Researcher: The target is an ADF-H domain-containing protein from Triparma: MEQQQDNHTKTGGEKLVDNNKVAALPTAESITADITTTFNNLKLRRKHKYMVFKLAADESGTVEIEKLGDPKATQDEFLSSLPNSDCRFAIYDYDYKSTDGRPQSKLWFISWLPDNSTPHNMMAYSAAKGVFRDRFTGVFDLMAKKIEDVEVALGLRKEEEEESSSDFEDD

The starting minibinder is: SRKLNKEEKIRETKIFISNLKQEFKDFFEFFNFNMFKALKNPDSKKGKSVIKWILLYLILFLELQIGRIEKHIKLIS

Co-folded model of the target and the binder:
Amino acid sequence: MEQQQDNHTKTGGEKLVDNNKVAALPTAESITADITTTFNNLKLRRKHKYMVFKLAADESGTVEIEKLGDPKATQDEFLSSLPNSDCRFAIYDYDYKSTDGRPQSKLWFISWLPDNSTPHNMMAYSAAKGVFRDRFTGVFDLMAKKIEDVEVALGLRKEEEEESSSDFEDD
Amino acid sequence: SRKLNKEEKIRETKIFISNLKQEFKDFFEFFNFNMFKALKNPDSKKGKSVIKWILLYLILFLELQIGRIEKHIKLIS
Repeated sequence: MEQQQDNHTKTGGEKLVDNNKVAALPTAESITADITTTFNNLKLRRKHKYMVFKLAADESGTVEIEKLGDPKATQDEFLSSLPNSDCRFAIYDYDYKSTDGRPQSKLWFISWLPDNSTPHNMMAYSAAKGVFRDRFTGVFDLMAKKIEDVEVALGLRKEEEEESSSDFEDD
Repeated sequence: SRKLNKEEKIRETKIFISNLKQEFKDFFEFFNFNMFKALKNPDSKKGKSVIKWILLYLILFLELQIGRIEKHIKLIS
């Protein structure tokens, strides 16, 4: 193993990321009360249309609220908030009408892991998903690798035709 | 933190197991994807470094799932 050469490529005031080190991941203790309070404002008081989260850049395992959607935020605004080459978690308050015309609401918990994300981000977010999502009651889970996956969940796009009854429809 | 009755314990456990299965499916989808890419260049410095990171994330993922399982056991005890 040639660990010394990696250290030498970045001398001069910047430290290389230790190749043996991974980012810390969120635990129940690292998820702040602010996130819980903001979620309750979204769910119970409808103060936010969506929340977008990211893992802190300092690799501490901290989850940060990157953006809060105004109650009247458009679906296009939300779609534009998801970066093409980086991972996020998000919560979206999806309003729709049931088949009998009654207004309904569905809270999506979205794991945004686009195909051109770095391996580091894919691994960190996929590993942290369950612990983070556990904090939020009453959410439906969506794994999204491309914007079309989100558009289907928000009723903006018809689901792609393939064999129905996919194994991916777990309760 | 009220105590759950038998029916509630069964219902909560079914939900927990379903969620746990989904978390493993999701994590290993990305684990396999990234490991496959890294194995295309197993002898390169870049490939070796990525393989190590992926394995370290596997360890962290498993530790997190152990914690979630322990919490569930406490809930139904």

Modeller: All structures and binding outcomes here are computed, with no binder made or measured.

Researcher: Is the p.Asn34Thr/p.Ser49Val variant predicted to be the better binder?

Modeller: No, predicted far worse, so the start remains the working design. Binder Asn34 in helix 1 rests against target Pro119, and Ser49 in helix 2 grazes target Asn19. The variant cannot be placed reliably, and these modest contacts don't explain why.

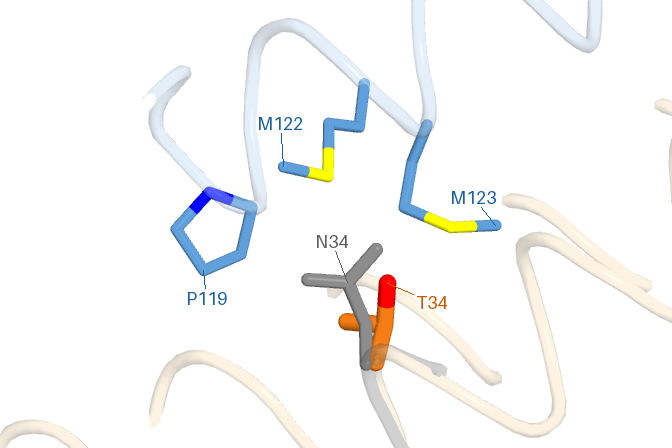
The p.Asn34Thr edit is overlaid on the earlier pose, with the old side chain gray, the new one orange, and target Pro119, Met122 and Met123 blue. In every panel, a dashed line is a polar contact in that particular model; the text follows the consensus of the predictions, so the two can differ.

Researcher: Is p.Phe27Glu deleterious to binding?

Modeller: Yes, severely so in the prediction. Binder Phe27 lies against target Met123, Ser126 and Ala127, and glutamate leaves no dependable pose. This uncharged helical patch probably accommodates a ring much better than a carboxylate.

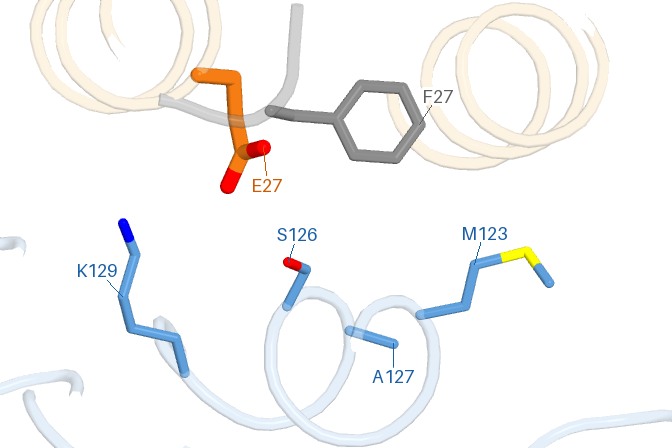
The p.Phe27Glu edit is shown with target Met123, Ser126, Ala127 and Lys129.

Researcher: Does p.Phe30Tyr/p.Tyr57Ala lose affinity?

Modeller: Yes, much predicted affinity is lost, and the pose becomes uncertain. Binder Phe30 contacts target Leu113, Met122, Ser126, Met143 and Lys145. Binder Tyr57, in helix 2, sits among target Val22, Leu25, His120, Met123 and Ala124 and hydrogen-bonds to the Ala23 backbone. Alanine could hardly fill that space, though this pair isolates neither edit.

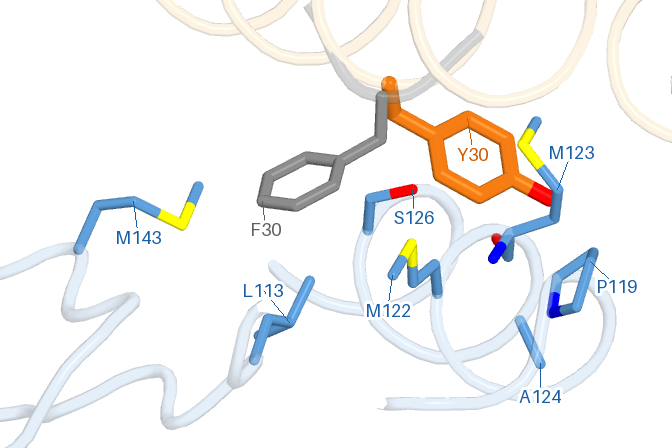
The p.Phe30Tyr edit is overlaid on the earlier pose near target Leu113, Met122, Ser126 and Met143.

Researcher: Is p.Trp53Met predicted to bind better?

Modeller: Yes, predicted far better, and it becomes the working design. The helix 2 tryptophan contacts target Val17, Asn19, Val22 and His120, with a hydrogen bond to the Asn19 backbone. Methionine gives up those loop residues and settles against target Pro119, His120 and Met123. Its flexible, nonpolar chain seems to fit that helix better.

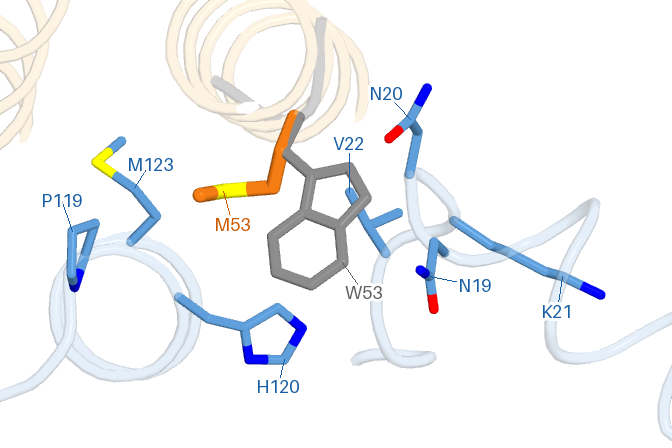
The p.Trp53Met edit is shown with target Asn19, Val22, Pro119, His120 and Met123.

Researcher: Is p.Phe36Lys/p.Glu63Lys deleterious?

Modeller: No, it is predicted to be advantageous, and both edits carry forward. Binder position 36 has no stable contact either way. Lys63 newly brushes target Glu14 and Leu16, while binder Leu56 gains target Leu16 and binder Leu60 gains both, although some contacts elsewhere disappear. Reversing the charge near target Glu14 may help, but neither edit can take sole credit.

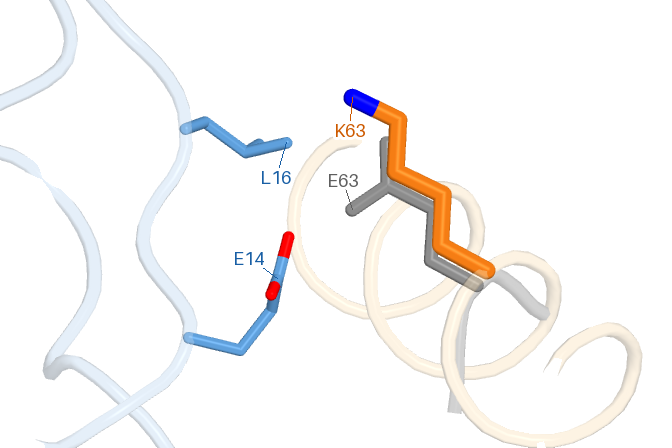
The p.Glu63Lys edit appears near target Glu14 and Leu16, with the old binder overlaid on the new pose.

Researcher: Does p.Phe30Tyr/p.Phe61Trp lose affinity?

Modeller: No, predicted affinity is preserved, and the working design stays. Binder Tyr30 keeps the phenylalanine's partners, and either ring at 61 meets target Ala127. This tolerance suggests that p.Tyr57Ala drove the earlier pair's loss.

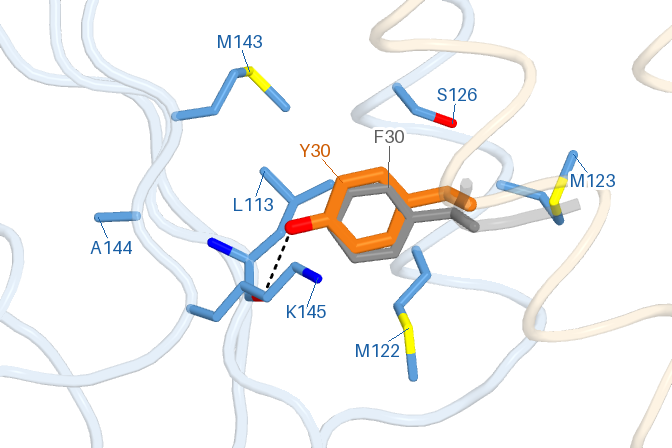
The p.Phe30Tyr edit is shown with target Leu113, Met122, Ser126, Met143 and Lys145.

Researcher: Is the p.Tyr57Glu variant predicted to be the better binder?

Modeller: No, predicted far worse, with no trustworthy pose. In the working design, Tyr57 bridges a target loop and helix, hydrogen-bonding to both the Ala23 backbone and His120. Glutamate probably sacrifices that packing while putting charge among nonpolar side chains.

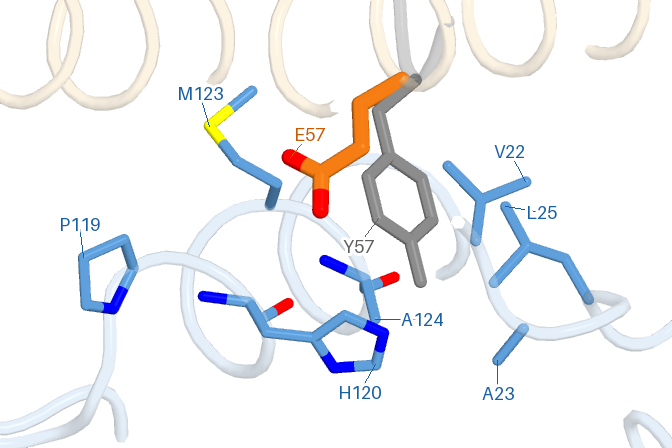
The p.Tyr57Glu edit is overlaid on the earlier pose near target Val22, Ala23, Leu25, His120 and Met123.

Researcher: Is p.Asn34Phe deleterious to binding?

Modeller: Yes, it is predicted to be deleterious. The ring extends the contact from target Pro119 to Met122 and Met123, but binder Phe33 and Ile54 lose their hold on those methionines. The added bulk seems to displace useful neighbours.

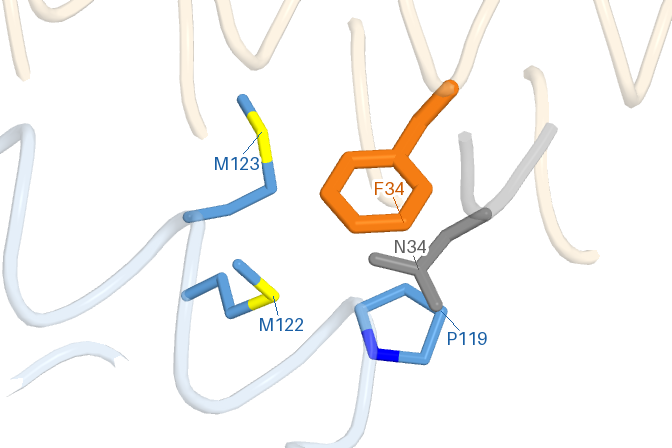
The p.Asn34Phe edit is shown with target Pro119, Met122 and Met123.

Researcher: Does p.Phe30Val lose affinity?

Modeller: No, modelled affinity holds, though the edit isn't adopted. Valine keeps target Met122 and Ser126 but loses Leu113, Met143 and Lys145. Binder Glu29 picks up target Met143, perhaps compensating for the missing ring.

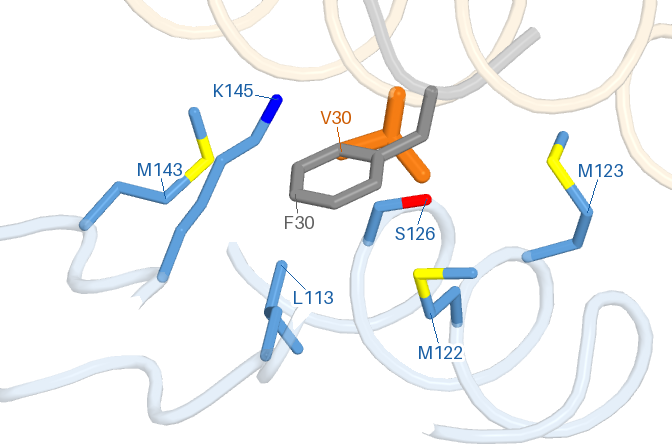
The p.Phe30Val edit is shown with target Leu113, Met122, Ser126 and Met143.

Researcher: Is p.Phe27Ala/p.Arg68Pro predicted to bind better?

Modeller: No, predicted far worse, without a reliable placement. Binder Arg68 lies against target Gly130 and Val131 and forms a salt bridge with Asp134. Proline removes that charge and may distort helix 2, while alanine strips the ring from binder position 27. Either or both could be responsible.

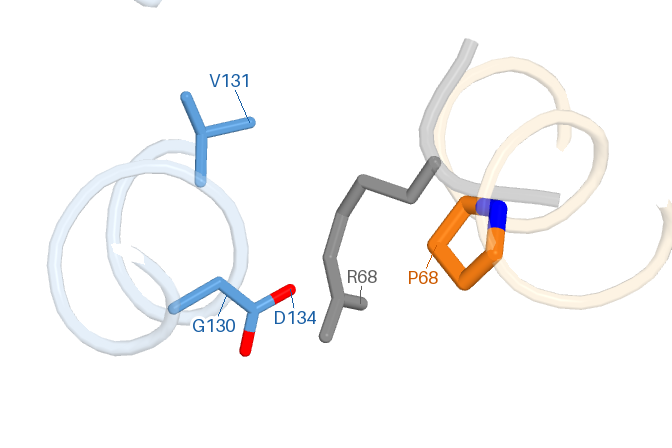
The p.Arg68Pro edit is shown with target Gly130, Val131 and Asp134.

Researcher: Is p.Lys14Glu/p.Leu56Glu deleterious?

Modeller: No, it is predicted to be neutral, and isn't kept. Binder position 14 makes no lasting contact before or after. Glu56 retains the leucine's contact with target Val22 but loses Leu16, suggesting that this position needn't be hydrophobic.

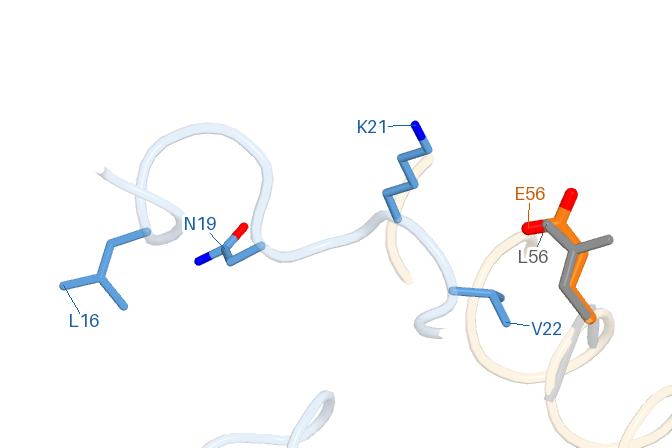
The p.Leu56Glu edit is shown with target Leu16, Asn19, Lys21 and Val22.

Researcher: Does p.Asp26Gln/p.Leu56His lose affinity?

Modeller: No, computed affinity is about the same, so the working design stands. Binder Gln26 replaces a salt bridge to target Lys129 with a hydrogen bond and still touches Met143, so a neutral polar partner may suffice. Binder His56 keeps target Val22 and lets go of Leu16.

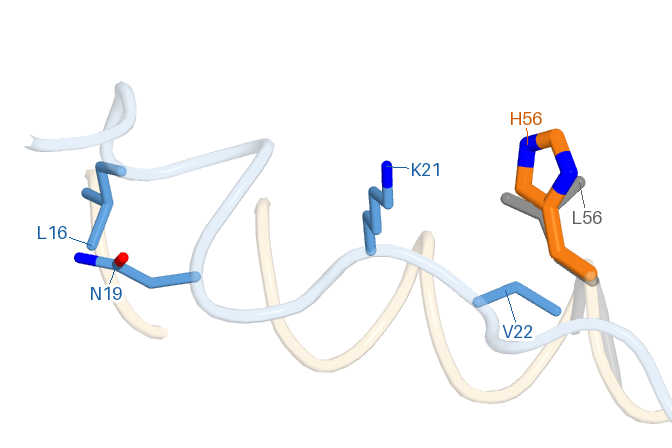
The p.Leu56His edit is shown with target Leu16, Asn19, Lys21 and Val22.

Researcher: Is the p.Glu23Asp/p.Val50Met variant predicted to be the better binder?

Modeller: Yes, predicted better, and both edits join the working design. Binder Glu23 touches target Lys129 and Gly130, whereas the shorter aspartate leaves Gly130 and forms a salt bridge with Lys129, still near the like-charged target Asp141. Binder Met50 reaches target Pro119, where valine had no steady contact. Charge pairing and nonpolar packing may both contribute.

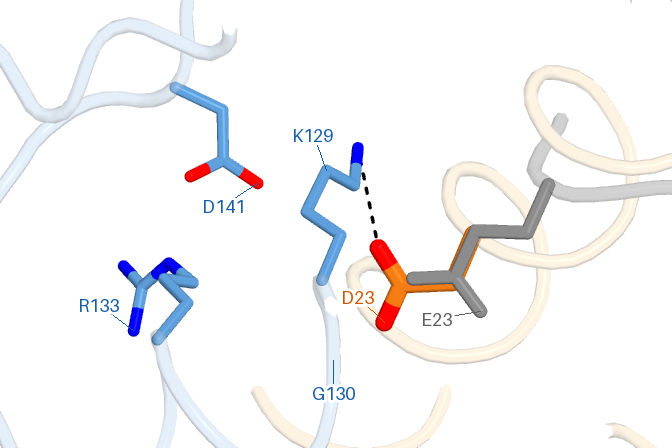
The p.Glu23Asp edit is shown with target Lys129, Gly130, Arg133 and Asp141.

Researcher: Is p.Phe27His/p.Leu60Met deleterious?

Modeller: No, the prediction is neutral, and neither edit is retained. Binder His27 loses target Met123 but keeps Ala127 and hydrogen-bonds to Ser126. Binder Met60 adds target Val22 and Ala24 to the leucine's contact with Leu25. A polar ring seems acceptable at 27, at least in this pairing.

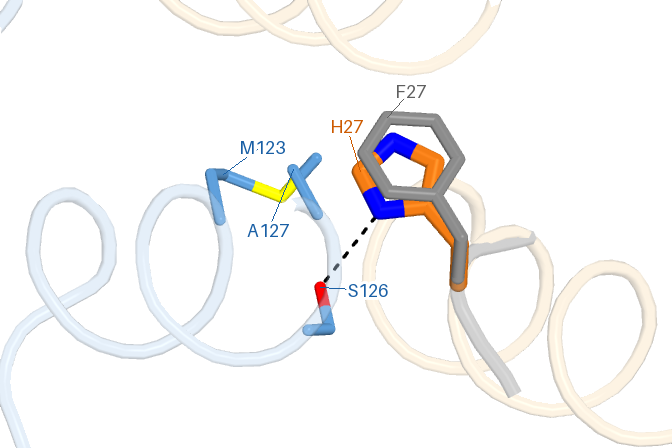
The p.Phe27His edit is shown with target Met123, Ser126 and Ala127.

Researcher: Does p.Asn34Ser/p.Tyr57Glu lose affinity?

Modeller: Yes, predicted affinity falls sharply. Binder Glu57 keeps target His120 and Met123 but loses Val22, Leu25, Ala124 and the Ala23 backbone bond. Binder Ser34 only skims target Pro119 and Met123, which asparagine rests against. Given its effect alone, p.Tyr57Glu is the likely main cause.

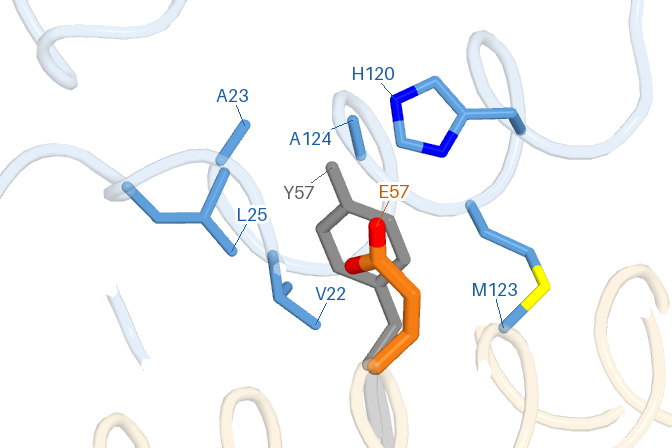
The p.Tyr57Glu edit is shown with target Val22, Ala23, Leu25, His120, Met123 and Ala124.

Researcher: Is p.Phe30Val/p.Phe33Tyr predicted to bind better?

Modeller: No, predicted comparable, so it isn't adopted. Binder Val30 again contacts only target Met122 and Ser126, while binder Glu29 gains target Met143. Either ring at binder position 33 meets target Met122, so the hydroxyl apparently adds little.

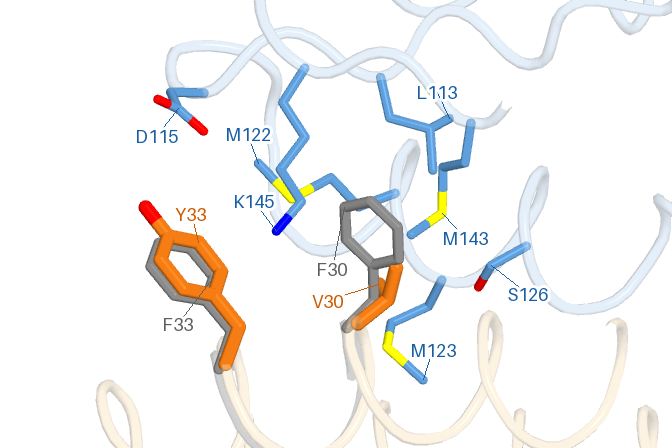
The p.Phe30Val/p.Phe33Tyr edits are shown with target Asp115, Met122, Ser126 and Met143.

Researcher: Is p.Phe30Val/p.Leu60Glu deleterious?

Modeller: No, it is predicted to be neutral, leaving the working design unchanged. Binder Val30 retains target Met122, Ser126 and Met143. Binder Leu60 leans on target Leu25, whereas glutamate just grazes Val22 and Leu25. New contacts from binder Glu29 and Phe33 to target Met143 and Asp115, respectively, may offset the losses.

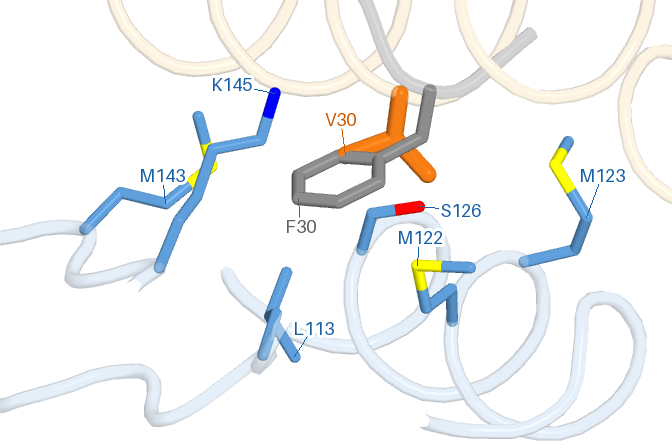
The p.Phe30Val edit is shown with target Leu113, Met122, Ser126, Met143 and Lys145.

Researcher: Which design is best overall?

Modeller: The one carrying p.Glu23Asp/p.Phe36Lys/p.Val50Met/p.Trp53Met/p.Glu63Lys. It is predicted to bind far better than the start, with a confidently modelled interface: SRKLNKEEKIRETKIFISNLKQDFKDFFEFFNFNMKKALKNPDSKKGKSMIKMILLYLILFLKLQIGRIEKHIKLIS

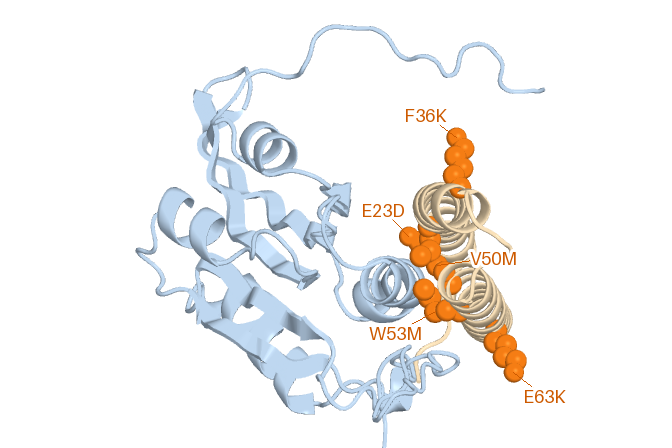
The final complex shows the target in pale blue, the binder in pale orange, and side chains differing from the start as orange spheres.

Researcher: What does this target want from a binder?

Modeller: The predictions favor nonpolar packing along the target helix from Pro119 to Ala127. On the binder, that means tyrosine at 57 to bridge to the neighbouring target loop, methionine over tryptophan at 53, and a ring at 27.

Around that core, the modelled salt bridges join binder Asp23 and Asp26 to target Lys129, binder Glu29 to target Lys145, and binder Arg68 to target Asp134. Binder Asp23 with Met50, and Lys36 with Lys63, are favored as pairs. Binder position 30 accepts valine or tyrosine, and 56 and 60 tolerate polar replacements in the combinations tried.

The predictions argue against glutamate at binder positions 27 or 57 and a bulky ring at 34. On paired evidence only, they also disfavor alanine at 27 or 57, proline at 68, and threonine at 34 with valine at 49.